Target, an HTH cro/C1-type domain-containing protein from Actinomycetes: MSDPEAPASPHPWEQQRQAMGAFIRHQRELANMSLRQLSQVTRISNAYLSQIERGMHDPTVRVLLQIGDALHLSLEEMLQKAEETQGAEDSVLSVEAAIAADTVLTTEEKKALLAVYRTYVSAHA

Starting design, a 70-residue minibinder: SEEEEIEELRELAPRLAKLLRYLFRKRSASGGGKSSEAEIIAYEIVFYSYFLFLAERELAERRARAAASN

Modelled complex:
Amino acid sequence: MSDPEAPASPHPWEQQRQAMGAFIRHQRELANMSLRQLSQVTRISNAYLSQIERGMHDPTVRVLLQIGDALHLSLEEMLQKAEETQGAEDSVLSVEAAIAADTVLTTEEKKALLAVYRTYVSAHA
Amino acid sequence: SEEEEIEELRELAPRLAKLLRYLFRKRSASGGGKSSEAEIIAYEIVFYSYFLFLAERELAERRARAAASN
Repeated sequence: MSDPEAPASPHPWEQQRQAMGAFIRHQRELANMSLRQLSQVTRISNAYLSQIERGMHDPTVRVLLQIGDALHLSLEEMLQKAEETQGAEDSVLSVEAAIAADTVLTTEEKKALLAVYRTYVSAHA
Repeated sequence: SEEEEIEELRELAPRLAKLLRYLFRKRSASGGGKSSEAEIIAYEIVFYSYFLFLAERELAERRARAAASN
């Protein structure tokens, strides 16, 4: 008999984990790659990749970098572009304003993202 | 080595934060979330926000292990 009130995960990021997995799947499909092909290129098992795409497991940072490289989501290219943008200010208010103004994320997704962002910013204040 | 991995993660996390600030500004500049480009950037923001969360969590875990070993 299932527990009528299973203990909820204390992860404030569960929705974001699922969104990350869905994003990876979407990018793989845009690249016209099967899970098997991605598995061969990254040397990550097909089963593990499937679990990541379904939001069932957190990848390690190394695994996530390998997936990104294989899908031509080069973190280094994105970081280089970001670093080449002159005048970028490290403003907490600017980031929070952008989240609040977003029209694609749901209200609940915005709240979760803001909560985690504020937690990290506050821990460094 | 463990120390090298800690240092790599320590350097990665601030760069991901910088990337997120760039993506938020780029999204604002592309029409406030109504264009296809702004929608794609929004998904990148979600992806890299979670990436930053994982990097900070892994860094904290490795530092705790290293401290316990010493």

Two binder helices lie against a largely helical site. Its nonpolar surface includes target M20, F23, V61, L64, L75, M78 and L79, bordered by the acidic target residues D58, E76 and E83. All structures and binding effects here are computed rather than measured. Every mutation is in the binder, and each mutant is made from and compared with the running best, initially the starting design.

## Mutant 1: F51W

F51, in helix 2, rests against target L64 and L65. Does F51W raise, lower or preserve predicted binding?

Result: It preserves it, and the running best is unchanged. Tryptophan keeps both contacts, so its larger ring appears to fit without adding much.

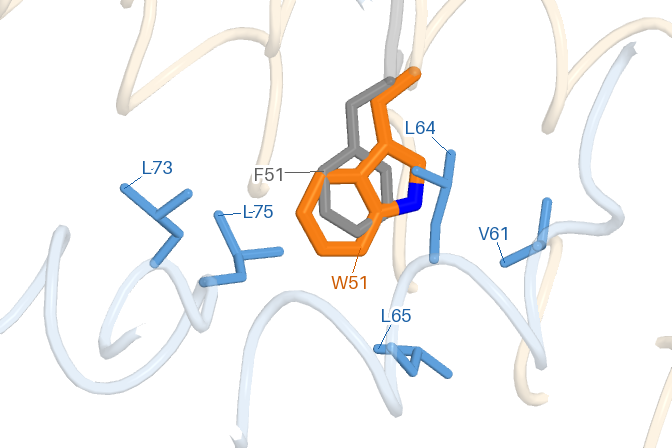
F51W near target L64 and L65, with the old side chain gray, the new one orange and target residues blue. The close-ups each come from a single predicted structure, whose polar contacts are dashed; the text counts only contacts that most of the models share.

## Mutant 2: L19E

L19, in helix 1, touches target M78 and L79. Does L19E favor or disfavor binding?

Result: It strongly disfavors predicted binding, and the binder cannot be placed reliably. Burying a charge among nonpolar side chains is probably costly.

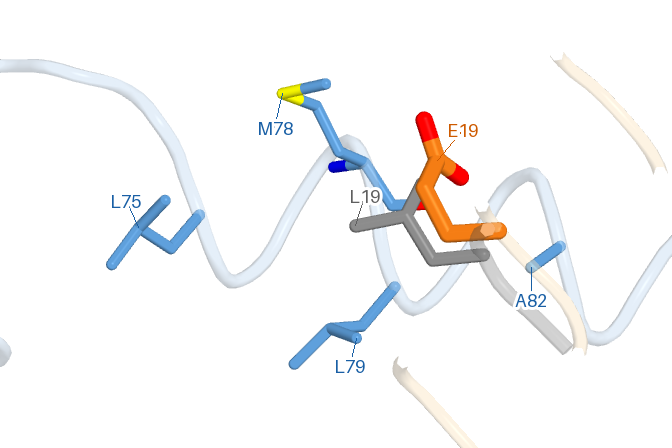
L19E beside target M78 and L79.

## Mutant 3: E58V

E58, in helix 2, hydrogen-bonds to the backbone of target V61. True or false: E58V would cost some binding.

Result: True, predicted binding falls. The pose is uncertain, but valine's side chain cannot make that bond, which may explain the loss.

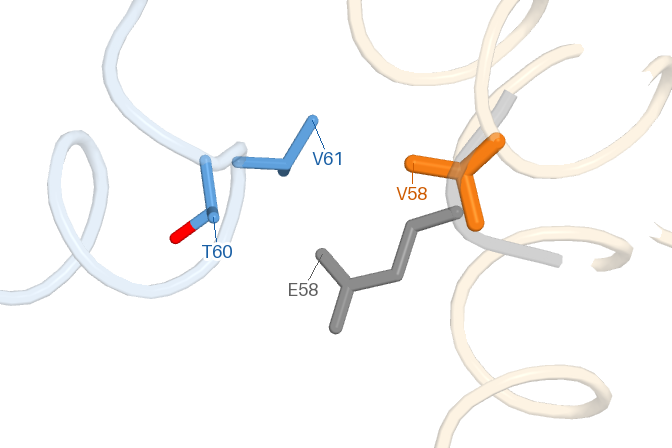
E58V beside target T60 and V61.

## Mutant 4: Y50D

Y50, in helix 2, contacts target W13, Q16, R17 and M20 and hydrogen-bonds to target D58. Does Y50D raise, lower or preserve binding?

Result: It sharply lowers predicted binding, leaving no dependable pose. Aspartate removes a broad packing surface and may repel target D58.

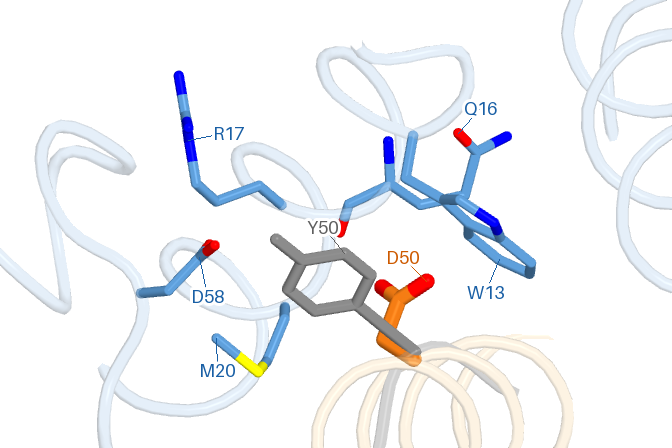
Y50D laid onto the earlier pose, near target W13, M20 and D58.

## Mutant 5: L12A

L12, in helix 1, only grazes target V61 and L75. Does L12A favor or disfavor binding?

Result: It strongly disfavors modelled binding, and placement becomes uncertain. Such light contacts do not explain the loss; leucine may also support the binder's fold.

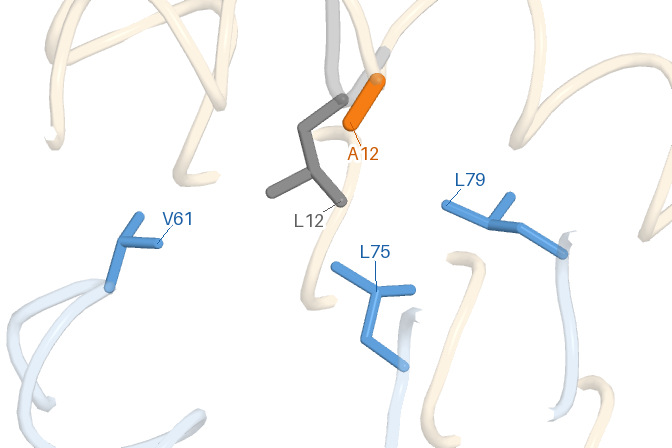
L12A near target V61, L75 and L79.

## Mutant 6: L9R

L9, in helix 1, leans on target V61. True or false: L9R would cost some binding.

Result: True, much predicted binding is lost, along with a reliable pose. A long, charged side chain probably suits this nonpolar contact poorly.

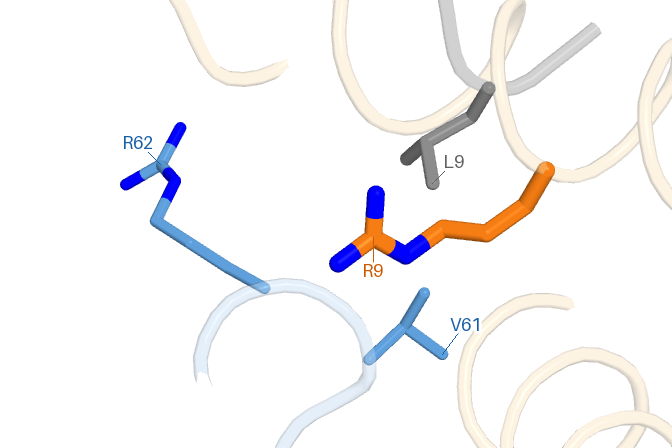
L9R near target V61 and R62.

## Mutant 7: F24G+R57A+E58D

F24, in helix 1, touches target A98, I99 and L113. In helix 2, R57 forms a salt bridge with target D58, and E58 bonds to the target V61 backbone. Does F24G+R57A+E58D raise, lower or preserve binding?

Result: It greatly lowers computed binding, and the pose is unresolved. Lost contacts or a helix loosened by glycine could contribute, but no mutation can be singled out.

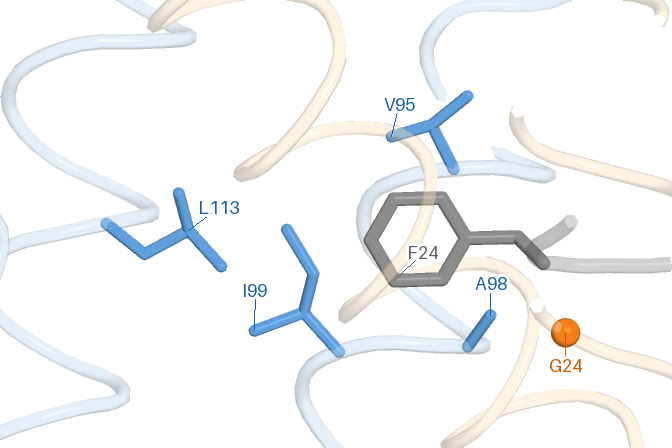
F24G laid onto the earlier pose, near target A98, I99 and L113.

## Mutant 8: R57E

R57 pairs with the oppositely charged target D58. Does R57E favor or disfavor binding?

Result: It does neither in the prediction and is not kept. The salt bridge disappears and E57 merely brushes target H11, suggesting that this charge pair is dispensable.

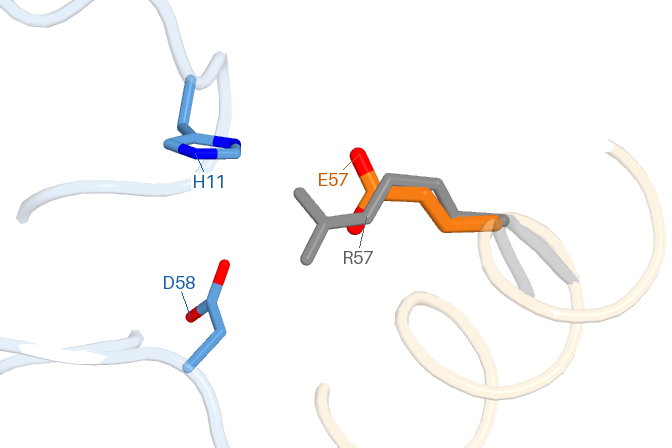
R57E near target H11 and D58, with the old binder laid onto the new pose.

## Mutant 9: E44R+S49M+E58Q

In helix 2, E44 grazes target F23 and M78, S49 touches target W13 and L113, and E58 bonds to the target V61 backbone. True or false: E44R+S49M+E58Q would cost some binding.

Result: True, predicted binding drops steeply, with no trustworthy pose. Removing two negative charges or adding bulk could be responsible; the effects cannot be separated.

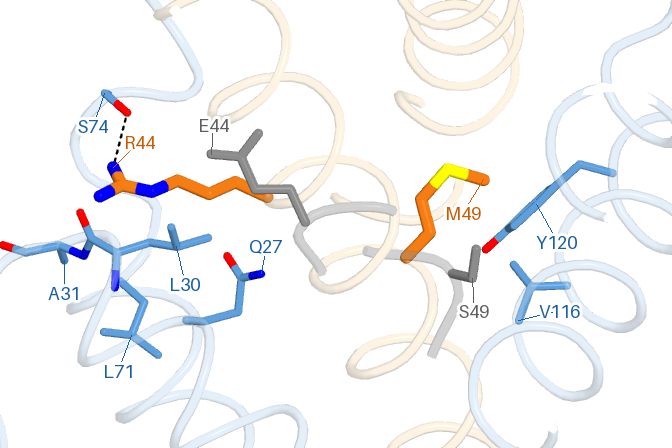
E44R and S49M with target Q27, L30, V116 and Y120.

## Mutant 10: E58F

E58 offers its carboxylate to the target V61 backbone. Does E58F raise, lower or preserve binding?

Result: It lowers predicted binding severely and leaves placement in doubt. As with valine, a nonpolar side chain seems a poor substitute for a hydrogen-bond acceptor.

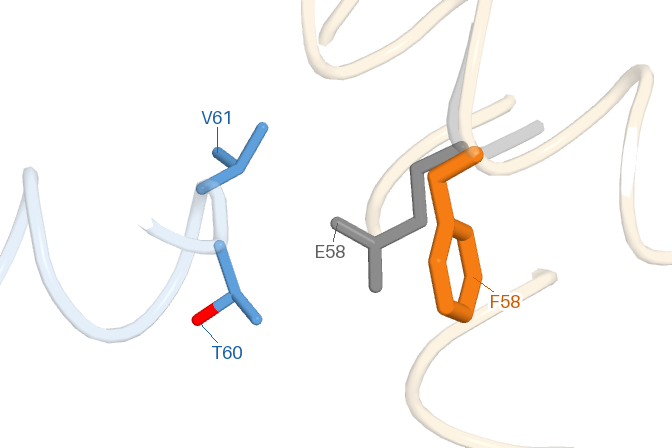
E58F beside target T60 and V61.

## Mutant 11: S49N

S49 sits against target W13 and L113. Does S49N favor or disfavor binding?

Result: It favors predicted binding and becomes the running best. N49 retains only the target L113 contact, while binder Y50 gains packing against target D58. The benefit may be indirect.

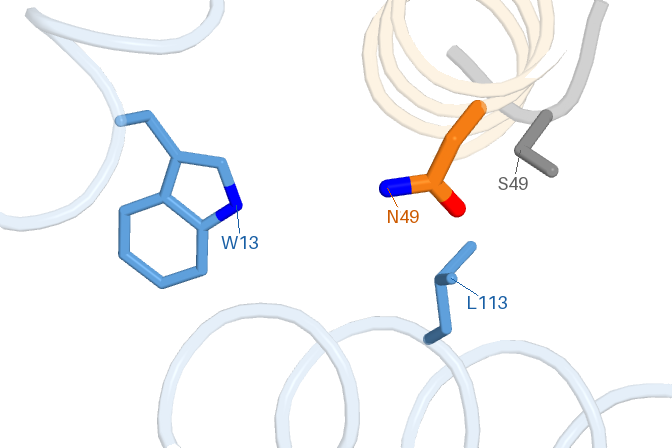
S49N near target W13 and L113.

## Mutant 12: V46Q

V46, in helix 2, scarcely reaches target A19 and L105. True or false: V46Q would cost some binding.

Result: False; predicted binding improves, and V46Q joins S49N in the running best. Q46 hydrogen-bonds to target E109, so its extra reach and polar tip may account for the gain.

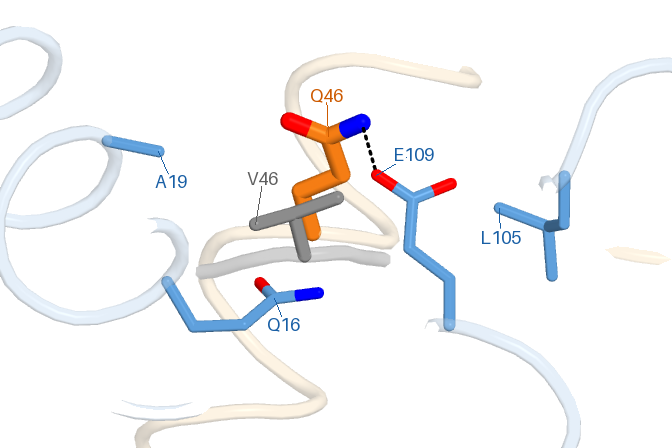
V46Q near target A19, L105 and E109.

## Mutant 13: L54Y

L54, in helix 2, lies against target M20, D58 and P59. Does L54Y raise, lower or preserve binding?

Result: It greatly lowers predicted binding. Y54 keeps those partners and adds target L64, but contacts shift elsewhere: binder Y50 loses target W13, and binder L19 loses target A82. With its present neighbors, the ring may crowd the interface.

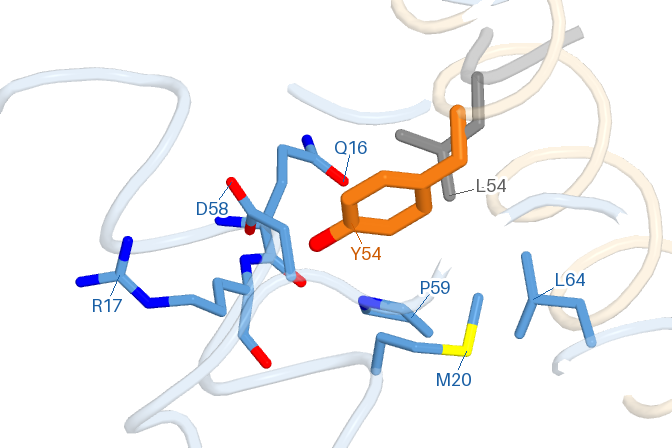
L54Y among target M20, D58, P59 and L64.

## Mutant 14: R15K

R15, in helix 1, forms salt bridges with target E76 and E83 and touches target L79. Does R15K favor or disfavor binding?

Result: It disfavors predicted binding. K15 still touches target L79 but makes neither bridge. Arginine's longer reach and branched head probably matter beyond charge alone.

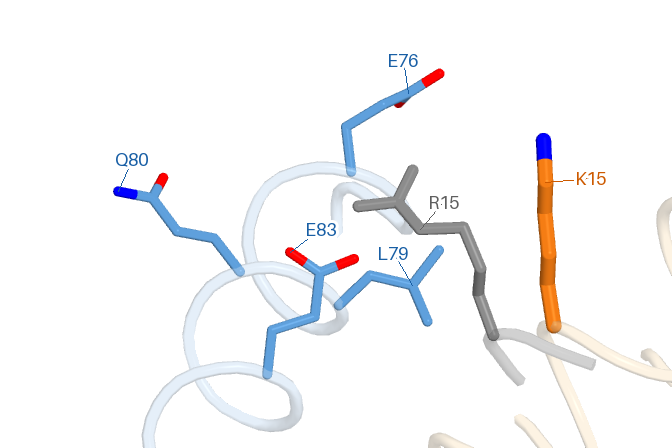
R15K near target E76, L79 and E83.

## Mutant 15: Y43T+F51A+L54Y

In helix 2, Y43 touches target F23; F51 touches target V61, L64, L65 and L75; and L54 touches target M20, D58 and P59. True or false: Y43T+F51A+L54Y would cost some binding.

Result: False; modelled binding rises, and all three mutations enter the running best. T43 contacts target F23 and Q27, A51 makes only glancing contacts, and Y54 adds a hydrogen bond to target D58.

Since L54Y alone fares badly, context matters. Shrinking position 51, one helical turn away, may let the tyrosine settle, though the roles of F51A and Y43T are not isolated.

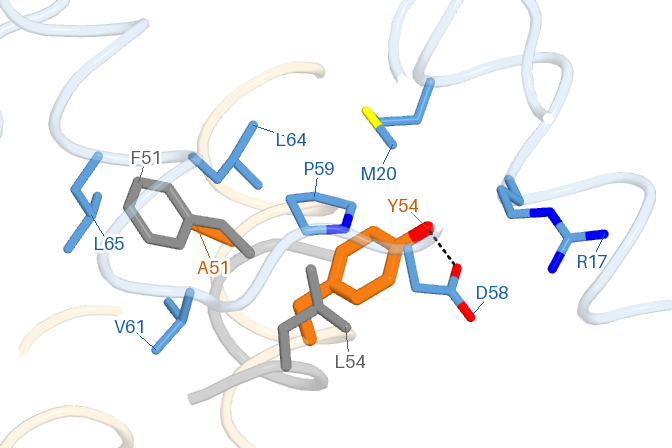
L54Y and F51A near target M20, D58, V61 and L64.

## Mutant 16: Y54F

Y54 contacts target M20, D58 and P59 and hydrogen-bonds to that aspartate. Does Y54F raise, lower or preserve binding?

Result: It lowers predicted binding. Without the hydroxyl, F54 keeps only target M20, suggesting that the hydrogen bond holds the ring against the target's loop.

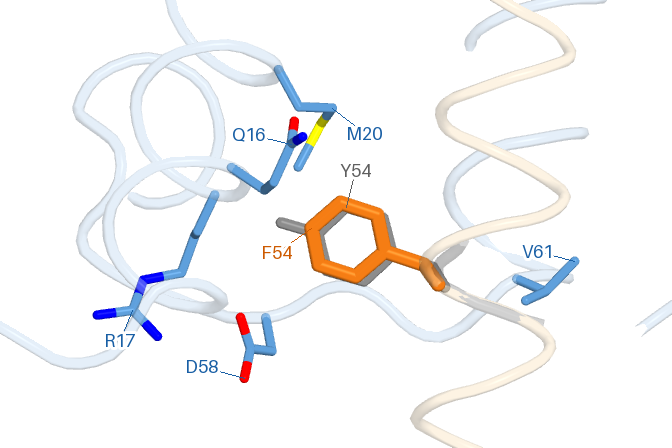
Y54F near target M20 and D58, with the old binder laid onto the new pose.

## Mutant 17: Y48F

Y48, in helix 2, rests on target L75 and M78 and hydrogen-bonds to the backbone of target L73, S74 and L75. Does Y48F favor or disfavor binding?

Result: It favors computed binding and joins the running best. F48 gives up the hydrogen bonds and nestles against target L73, L75 and M78. Those bonds may not have repaid the cost of taking a hydroxyl out of water.

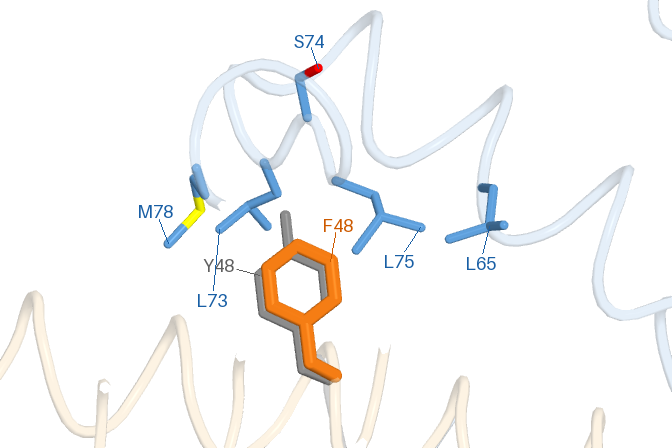
Y48F beside target L73, L75 and M78.

## Mutant 18: Y50F

Y50 now touches target Q16, M20 and F23 and hydrogen-bonds to the target M20 backbone. True or false: Y50F would cost some binding.

Result: False; predicted binding is retained, and the running best keeps tyrosine. F50 preserves the packing and adds target A19, so the ring appears more important than the hydroxyl.

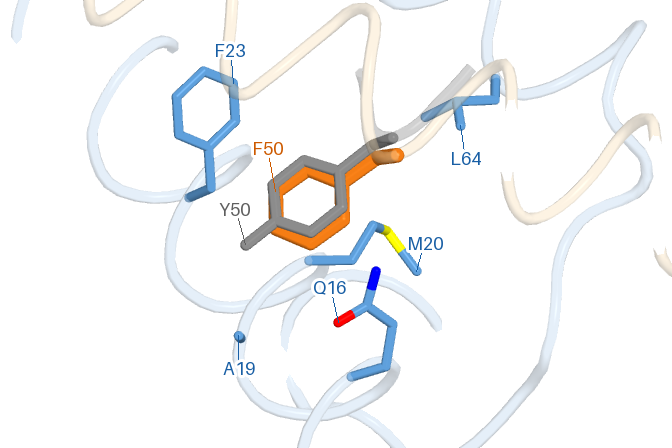
Y50F among target Q16, A19, M20 and F23.

## Mutant 19: Y22F

Y22, in helix 1, lies on target A82 and T85. Does Y22F raise, lower or preserve binding?

Result: It preserves predicted binding and is not carried forward. F22 keeps only target A82, suggesting that the hydroxyl and the target T85 contact contribute little.

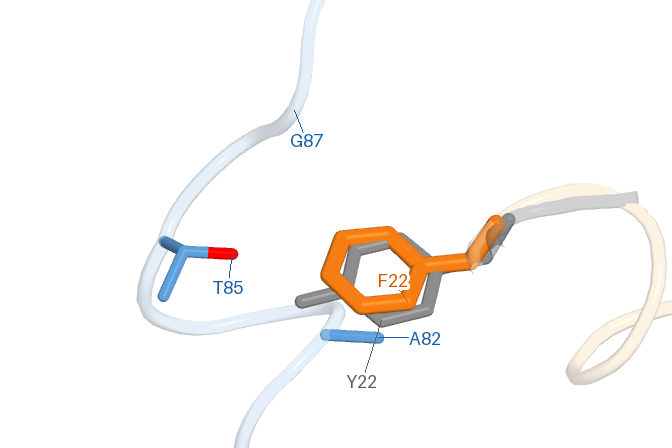
Y22F near target A82 and T85, with the old binder laid onto the new pose.

## The final design

The overall best carries Y43T+V46Q+Y48F+S49N+F51A+L54Y. It has a confidently modelled interface and is predicted to bind far better than the starting design.

Final sequence: SEEEEIEELRELAPRLAKLLRYLFRKRSASGGGKSSEAEIIATEIQFFNYALFYAERELAERRARAAASN

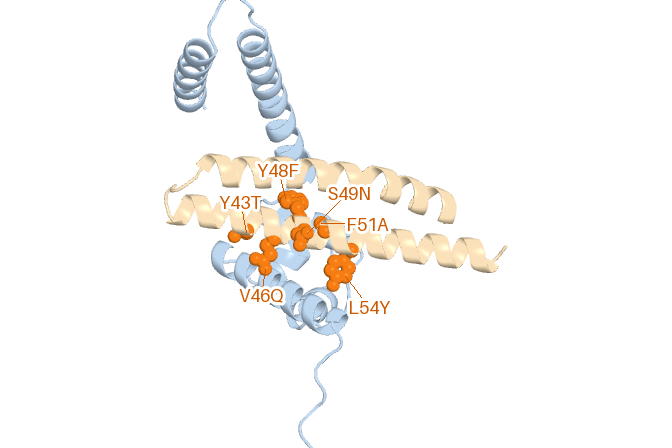
The whole final complex, with the target pale blue, the binder pale orange and side chains that differ from the start as orange spheres.

## What this target wants

On binder helix 1, the predictions favor leucines at 9, 12 and 19, and arginine over lysine at 15, facing target E76. Charge at 9 or 19 and alanine at 12 are strongly disfavored.

On helix 2, they favor phenylalanine at 48 against target L73, L75 and M78, an aromatic ring at 50 against target M20, and glutamate at 58 for the target V61 backbone. Tyrosine at 54, bonded to target D58, is favored together with binder T43 and A51. Binder Q46 and N49 also help, though their roles are less clear: in the final model, Q46 touches target F23 instead of target E109, and N49 has no clear partner.

The predictions tolerate charge reversal at binder position 57 and loss of the hydroxyl at 22 or 50. They argue against aspartate at 50, nonpolar residues at 58, removing the hydroxyl from Y54, and introducing that tyrosine without its accompanying mutations.